# Shaping a minibinder against a DUF1643 domain-containing protein

The target is a bacterial DUF1643 domain-containing protein.

Target sequence: MEFVYADELKRSFSVRGHFYDVEIAGKVFPCRSVLEIIANAGDSEATGVPDAVVIMMNPGSSRPLDISYIPKCYSVSDVLDGGWSRELIPARPDNAQYQLMRLMLLKRWKHVRVLNLSDLRNGNSGSFSVDFEDAQKRDPSSPHSIIHPKRLGGLQRDCAGSSRIVAAWGSTEVLRNAAIAFLSEIPGVQGLQLDYPWYRYPSPYRKDQKIDWLISAFDKLET

Starting minibinder: MNYVMEELISKIDKLQEAVEAGKVTKKEAKAKKKEILKEMKKSLKDKKITQKQFDYLKDILNDV

The two are predicted to dock like this:
Amino acid sequence: MEFVYADELKRSFSVRGHFYDVEIAGKVFPCRSVLEIIANAGDSEATGVPDAVVIMMNPGSSRPLDISYIPKCYSVSDVLDGGWSRELIPARPDNAQYQLMRLMLLKRWKHVRVLNLSDLRNGNSGSFSVDFEDAQKRDPSSPHSIIHPKRLGGLQRDCAGSSRIVAAWGSTEVLRNAAIAFLSEIPGVQGLQLDYPWYRYPSPYRKDQKIDWLISAFDKLET
Amino acid sequence: MNYVMEELISKIDKLQEAVEAGKVTKKEAKAKKKEILKEMKKSLKDKKITQKQFDYLKDILNDV
Repeated sequence: MEFVYADELKRSFSVRGHFYDVEIAGKVFPCRSVLEIIANAGDSEATGVPDAVVIMMNPGSSRPLDISYIPKCYSVSDVLDGGWSRELIPARPDNAQYQLMRLMLLKRWKHVRVLNLSDLRNGNSGSFSVDFEDAQKRDPSSPHSIIHPKRLGGLQRDCAGSSRIVAAWGSTEVLRNAAIAFLSEIPGVQGLQLDYPWYRYPSPYRKDQKIDWLISAFDKLET
Repeated sequence: MNYVMEELISKIDKLQEAVEAGKVTKKEAKAKKKEILKEMKKSLKDKKITQKQFDYLKDILNDV
């Protein structure tokens, strides 16, 4: 299998995301609600129906390309009631998004929508767990979760029209209940399953492990 | 984006490419990340980049 490097992927794909902040019980948490990966084929970015919706753990190190961009800060009620614009802005890809781009080349997919079990943006899994527990303590309903009851309508809209809902959220323990809840709400989820409720994460550190993930995903996921 | 910020991003991107191509071992990559971090801290102290820019660089460097 040919492994396409990040510099070529940056030229072949565009990445846009909705970055926001939410204030939860006096603390502001940086978040991302959605990220769109689109193959550069002119102006086809407005397709509206992705080839796949991939559900990952949480937003990683991907940041707005415009470093001066200031995310809008929302209240919990704004997030839960959908009182936001969800403006998509250009973003810098991270390693997980490069892996998804490699899969898109193999599958000939043009548009992947990335969602996360938690909107909490943190590129380190250890400190993500600390942030998650802090947010949970401040608001046990977890307004940053796509599985929050008031957010299920939005999740269904984001998944609408796509037959390929792919779980790739890894095995981080703080997300166990969110993973279980997602699987109970969304039927027909695909992915590289581990022990229930876990699914393999797309971007292990080593190149050979990245290639193994790509081979397995190409063989297992619906075209 | 200022010139110092662009140079630091370019160094991170080049290290990422070298790691992906297998031209740099894990141990060598760790050492090069430390060198870039030291340069980032100096640039912050010299006020050539802001704290917001430093945090941005730290996020993308950690992904390498």

Every structure and effect described here was predicted by computer, and no binding was measured.

## Helix 1 beside target Y5, helix 3 along the loops

With the swap E20M in the binder, the target was predicted to be engaged far worse than by the starting design. E20, in helix 1, had lain against target Y5, hydrogen-bonded to the backbone of target A6 and formed a salt bridge with target R102. Methionine can make neither polar interaction, which probably explains why this candidate could not be placed reliably on the target.

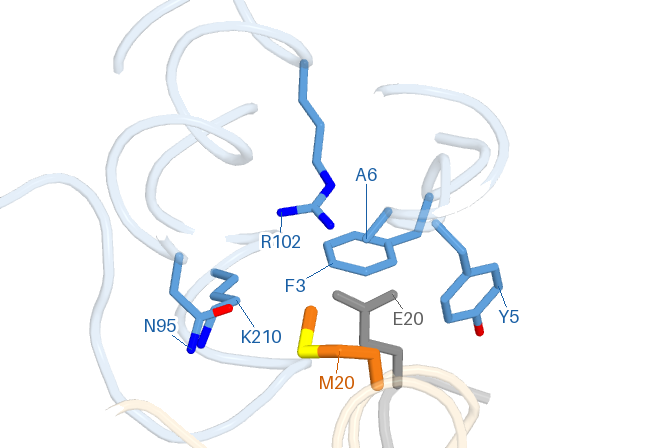
E20M near target Y5, A6 and R102, with the old side chain in gray, the new one in orange and the target's residues in blue. Only one of the repeated predictions is pictured each time, with dashes for its possible hydrogen bonds; the text follows the consensus of the predictions, so the two can differ.

What K52E did, basically, was boost predicted binding. K52, in helix 3, had donated a hydrogen bond to the backbone of target Y69, whereas the glutamate only grazed target I67 and Y69. Further along the helix, the backbone of binder D59 gained a hydrogen bond to target S61. The helix may have settled more favorably against this loop, though the contacts at position 52 do not themselves explain the gain. This candidate became the current lead.

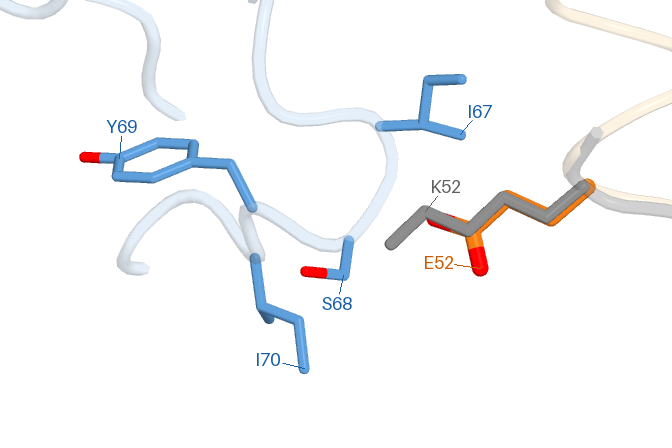
K52E beside the target loop running from I67 to I70.

The E20Y/D63E change seemed to hurt predicted binding badly. No reliable bound arrangement emerged. Tyrosine removed the charge that E20 had offered target R102. D63, near the end of helix 3, had nestled against target S61, D94 and N95 and hydrogen-bonded with N95, and glutamate would hold its carboxylate one carbon further out. Either swap could have caused the loss.

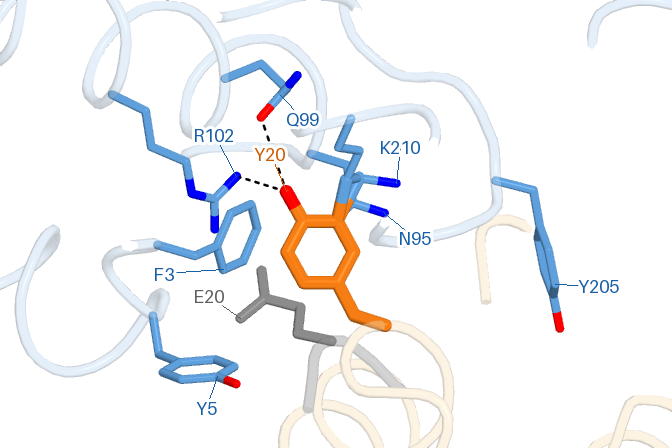
E20Y, with target Y5, N95 and R102 among the surrounding residues.

The A21L/D63R variant was expected to bind much less tightly than the current lead. It too had no dependable placement. Binder A21 had only brushed target Y5, and leucine added bulk there, while arginine put a long, positive side chain where the short aspartate had met target N95. Their effects could not be separated, and the lead still carried K52E alone.

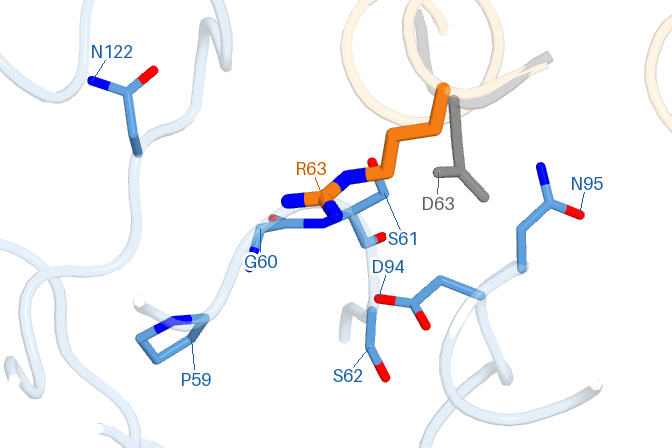
D63R laid onto the earlier design's pose, near target S61, D94 and N95.

## Around target D7 and N95

When E17M/E52R was introduced, predicted binding improved. E17, in helix 1, had held its negative charge close to that of target D7, and methionine replaced this pairing with a neutral contact against the same residue. Position 52 stayed at the fringe, with arginine lightly touching target I67, S68 and I70. Relief of charge repulsion is a plausible reason for the gain, but neither swap was tested separately. Both were carried forward.

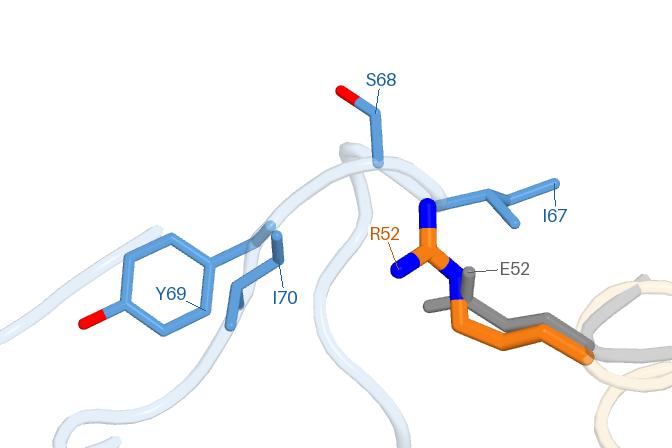
E52R alongside target I67, S68, Y69 and I70.

With Q16N in place, the modelled binder engaged the target far better than the current lead did. Both glutamine and asparagine hydrogen-bonded to target N95 from helix 1, so a change of partner cannot account for the effect. Asparagine presents the same amide on a side chain one carbon shorter. It may have reached N95 with better geometry, or given up less flexibility in doing so. The current lead now carried N16, M17 and R52.

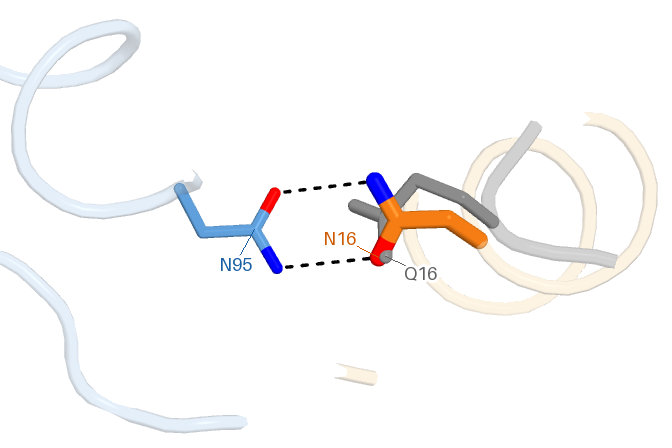
Q16N and target N95.

What D63E did, this time without a second swap, was sharply reduce predicted binding. In the current lead, D63 hydrogen-bonded to both the backbone and the side chain of target N95, and its own backbone bonded to N95 as well. Glutamate kept the bond to the N95 backbone and found one to target S61, but lost the others. Binder D59 also lost its backbone bond to S61 and its salt bridge with target R121, and binder N62 let go of target G123. Since the charge was unchanged, the extra length probably pushed this end of the helix out of position.

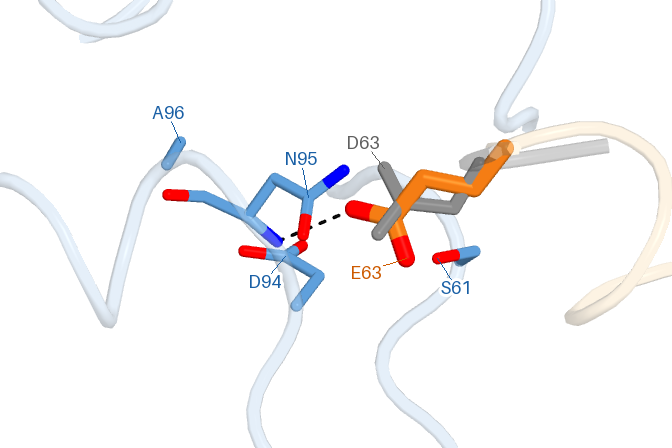
D63E among target S61, D94, N95 and A96.

## Near target G123, N124 and Y205

The E6K/N62F change seemed to do nothing to predicted binding. Position 6, in helix 1, had no lasting contact with the target in either charge state. N62, in helix 3, had hydrogen-bonded to the backbone of target G123, and phenylalanine gave up that bond without finding a stable partner. Neither swap was kept.

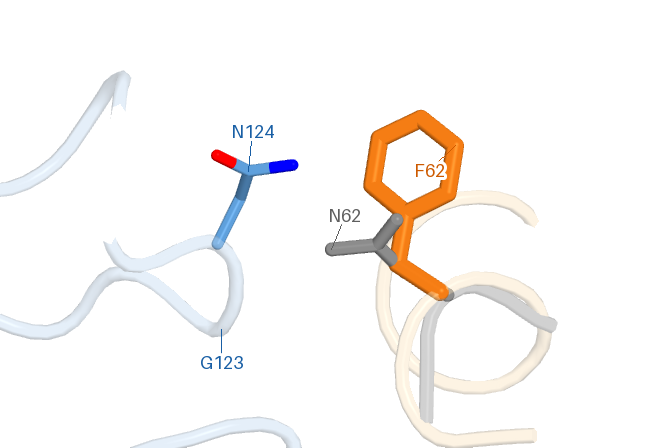
N62F, made together with E6K, near target G123 and N124.

Taken alone, the N62F variant was predicted to bind about as tightly as the current lead. This time the ring rested against target N124, while binder D59 lost its close packing with target R63. The new contact might have offset the missing bond to G123, but the previous candidate had fared similarly without it. More likely, that bond contributed little.

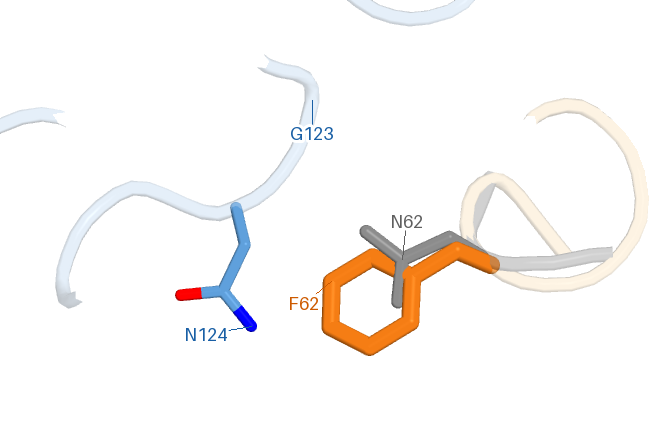
N62F as a single swap, beside target G123 and N124.

When N62L was introduced, computed binding stayed about the same. Leucine could not hydrogen-bond to target G123 and made only glancing contact with target S61. An amide, an aromatic ring and a branched aliphatic group had now given similar results, suggesting a permissive site right next to the sensitive D63. The current lead retained N62.

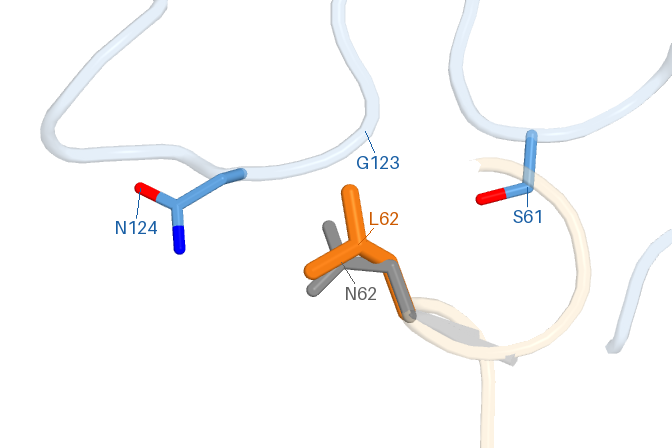
N62L with target S61, G123 and N124.

With V19M in place, predicted engagement of the target was far worse than for the current lead. Valine and methionine both leaned on target Y205 from helix 1, so the local contact survived. The losses lay elsewhere: binder M5 parted from target I67, and N62 from target G123. One possibility is that the longer side chain could be accommodated only by shifting the whole binder. Keeping a position hydrophobic does not guarantee that its shape will fit.

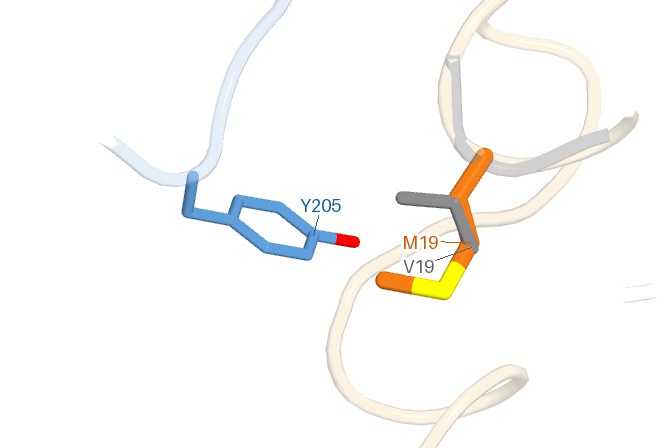
V19M and target Y205.

What A21K/N62F did, basically, was leave predicted binding as it was. Lysine lay against target Y5 as alanine had, presumably using the hydrocarbon part of its side chain. Phenylalanine again traded the bond to target G123 for contact with target N124. Because N62F had been neutral by itself, position 21 appeared to tolerate a long, flexible residue without benefiting from it. The current lead was unchanged.

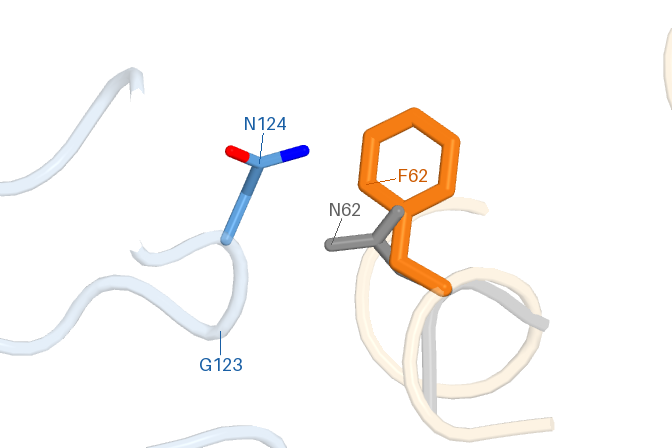
N62F, made together with A21K, next to target G123 and N124.

## The surfaces at target R102 and N95

The E20K change seemed to hurt predicted binding severely. The candidate could not be positioned on the target with any certainty. Glutamate had touched target Y5 and A6, accepted a hydrogen bond from the A6 backbone and paired with target R102. Lysine cannot accept that bond and would face R102 with a like charge. Neutral methionine had also fared very poorly, so losing the carboxylate was probably damaging enough even without repulsion.

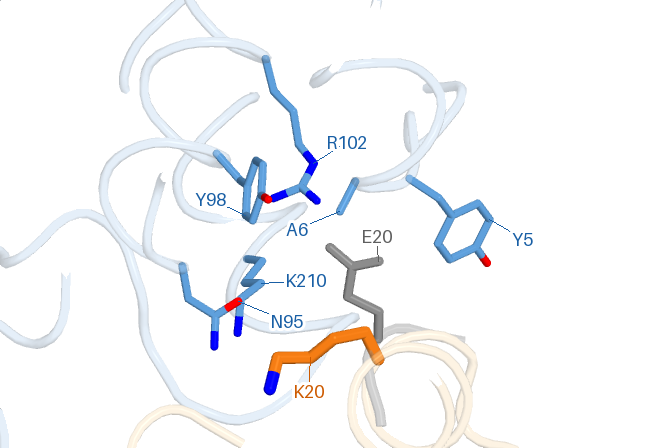
E20K near target Y5, A6, R102 and K210.

Taken alone, the N16S variant was expected to bind less tightly than the current lead. Serine lost the hydrogen bond to target N95 and made no persistent contact in its place. Binder D13 also lost its salt bridge with target K10, M17 left target D7, and N62 lost its bond to target G123. Shortening this side chain had thus helped only up to a point: glutamine was probably longer than ideal, and serine too short to reach.

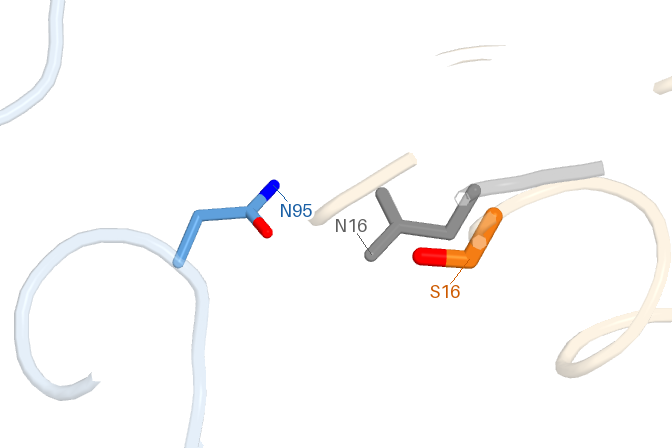
N16S and target N95.

When D63M was introduced, predicted binding weakened. Methionine still touched target D94 and N95, and its backbone hydrogen-bonded to target S61 and N95, but the side-chain bonds to N95 were gone. In helix 1, E20 lost its contact with target Y5 and its bond to the A6 backbone, while N62 again released target G123. Removing the negative charge beside D94 apparently did not make up for these losses. The drop was nevertheless smaller than with glutamate, perhaps because a neutral, flexible chain was easier to accommodate.

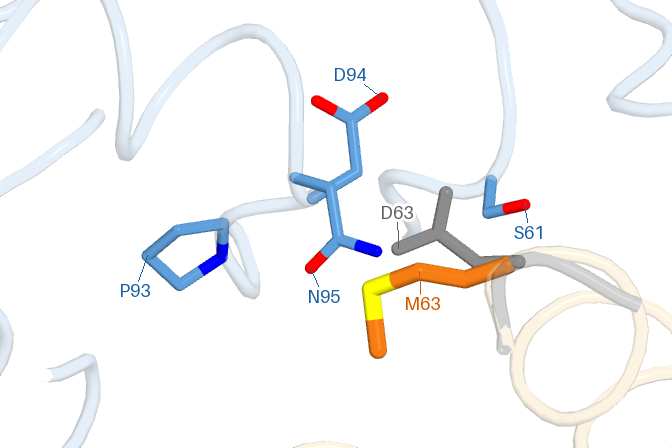
D63M among target S61, P93, D94 and N95.

With D63H in place, the target was engaged far worse in the model than by the current lead. Histidine sat against target G60 and S61, and only its backbone still hydrogen-bonded to target N95. Binder D59 lost its backbone bond to S61, and E20 again lost its contact with Y5 and its bond to A6. The rigid ring seemed unable to reproduce the fit of aspartate, and the disturbance reached across to helix 1.

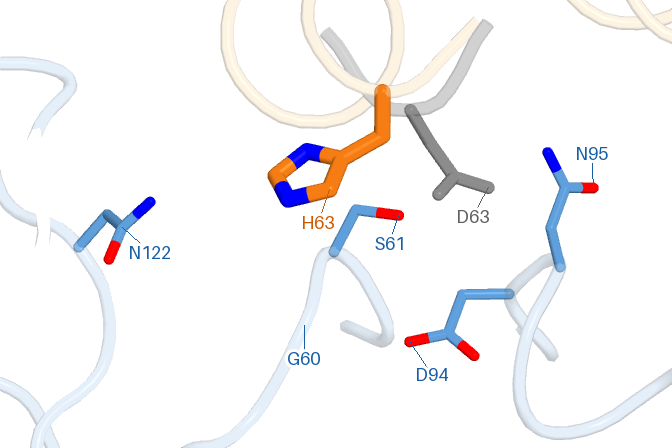
D63H with target G60, S61, D94 and N95.

What E20R/Q53D did was greatly reduce predicted binding. Arginine abandoned the contacts that E20 had made with target Y5, A6 and R102, lying instead against target N95 with its positive charge near target K210. Position 53, in helix 3, only skimmed target I67 before and after, and binder Y56 gained a contact with target R92. The earlier single swaps at position 20 make E20R the likelier cause, although this pair did not isolate it.

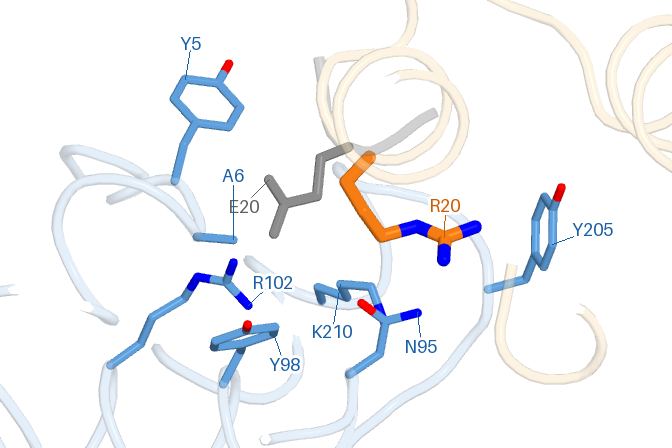
E20R, made together with Q53D, near target Y5, N95, R102 and K210.

## What the target wants from a binder

The best design overall was the Q16N candidate, which differed from the start by Q16N/E17M/K52R. It was predicted to bind far better than the starting design, and its interface was modelled with confidence.

Final sequence: MNYVMEELISKIDKLNMAVEAGKVTKKEAKAKKKEILKEMKKSLKDKKITQRQFDYLKDILNDV

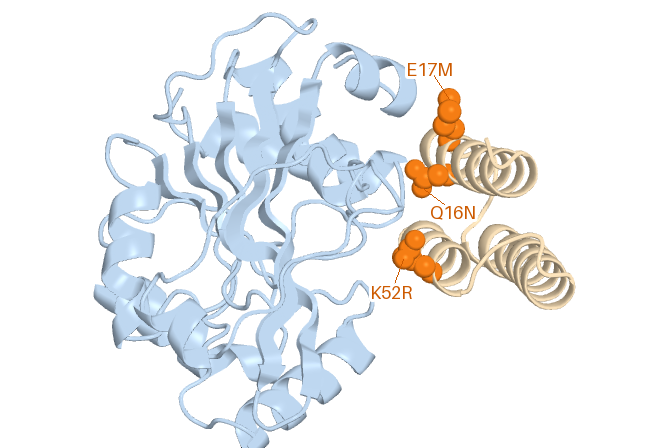
The whole final complex, with the target in pale blue, the binder in pale orange and the side chains that differ from the start as orange spheres.

The predictions favored two specific acidic anchors on the binder: glutamate at position 20, facing target R102 and the A6 backbone, and aspartate at position 63, fitted against target N95. They also favored asparagine at position 16 to meet N95, and compact valine over methionine at position 19 beside target Y205. Methionine at 17, next to target D7, and arginine at 52 were favored as a pair.

Other modelled contacts were never tested by a swap. Binder D13 formed salt bridges with target K10 and R92, and D59 with target R63 and R121. Binder M5 and Y56 lay against target I67, K26 against Y205, and I60 against R92. Positions 6, 21 and 62 appeared to have room for variation.

Above all, the predictions argued against removing or reversing the charge at position 20, putting a larger residue at 63, lengthening the side chain at 19, or moving to a longer or shorter one than asparagine at 16. At this target's polar sites, they favored the right reach as well as the right chemical group.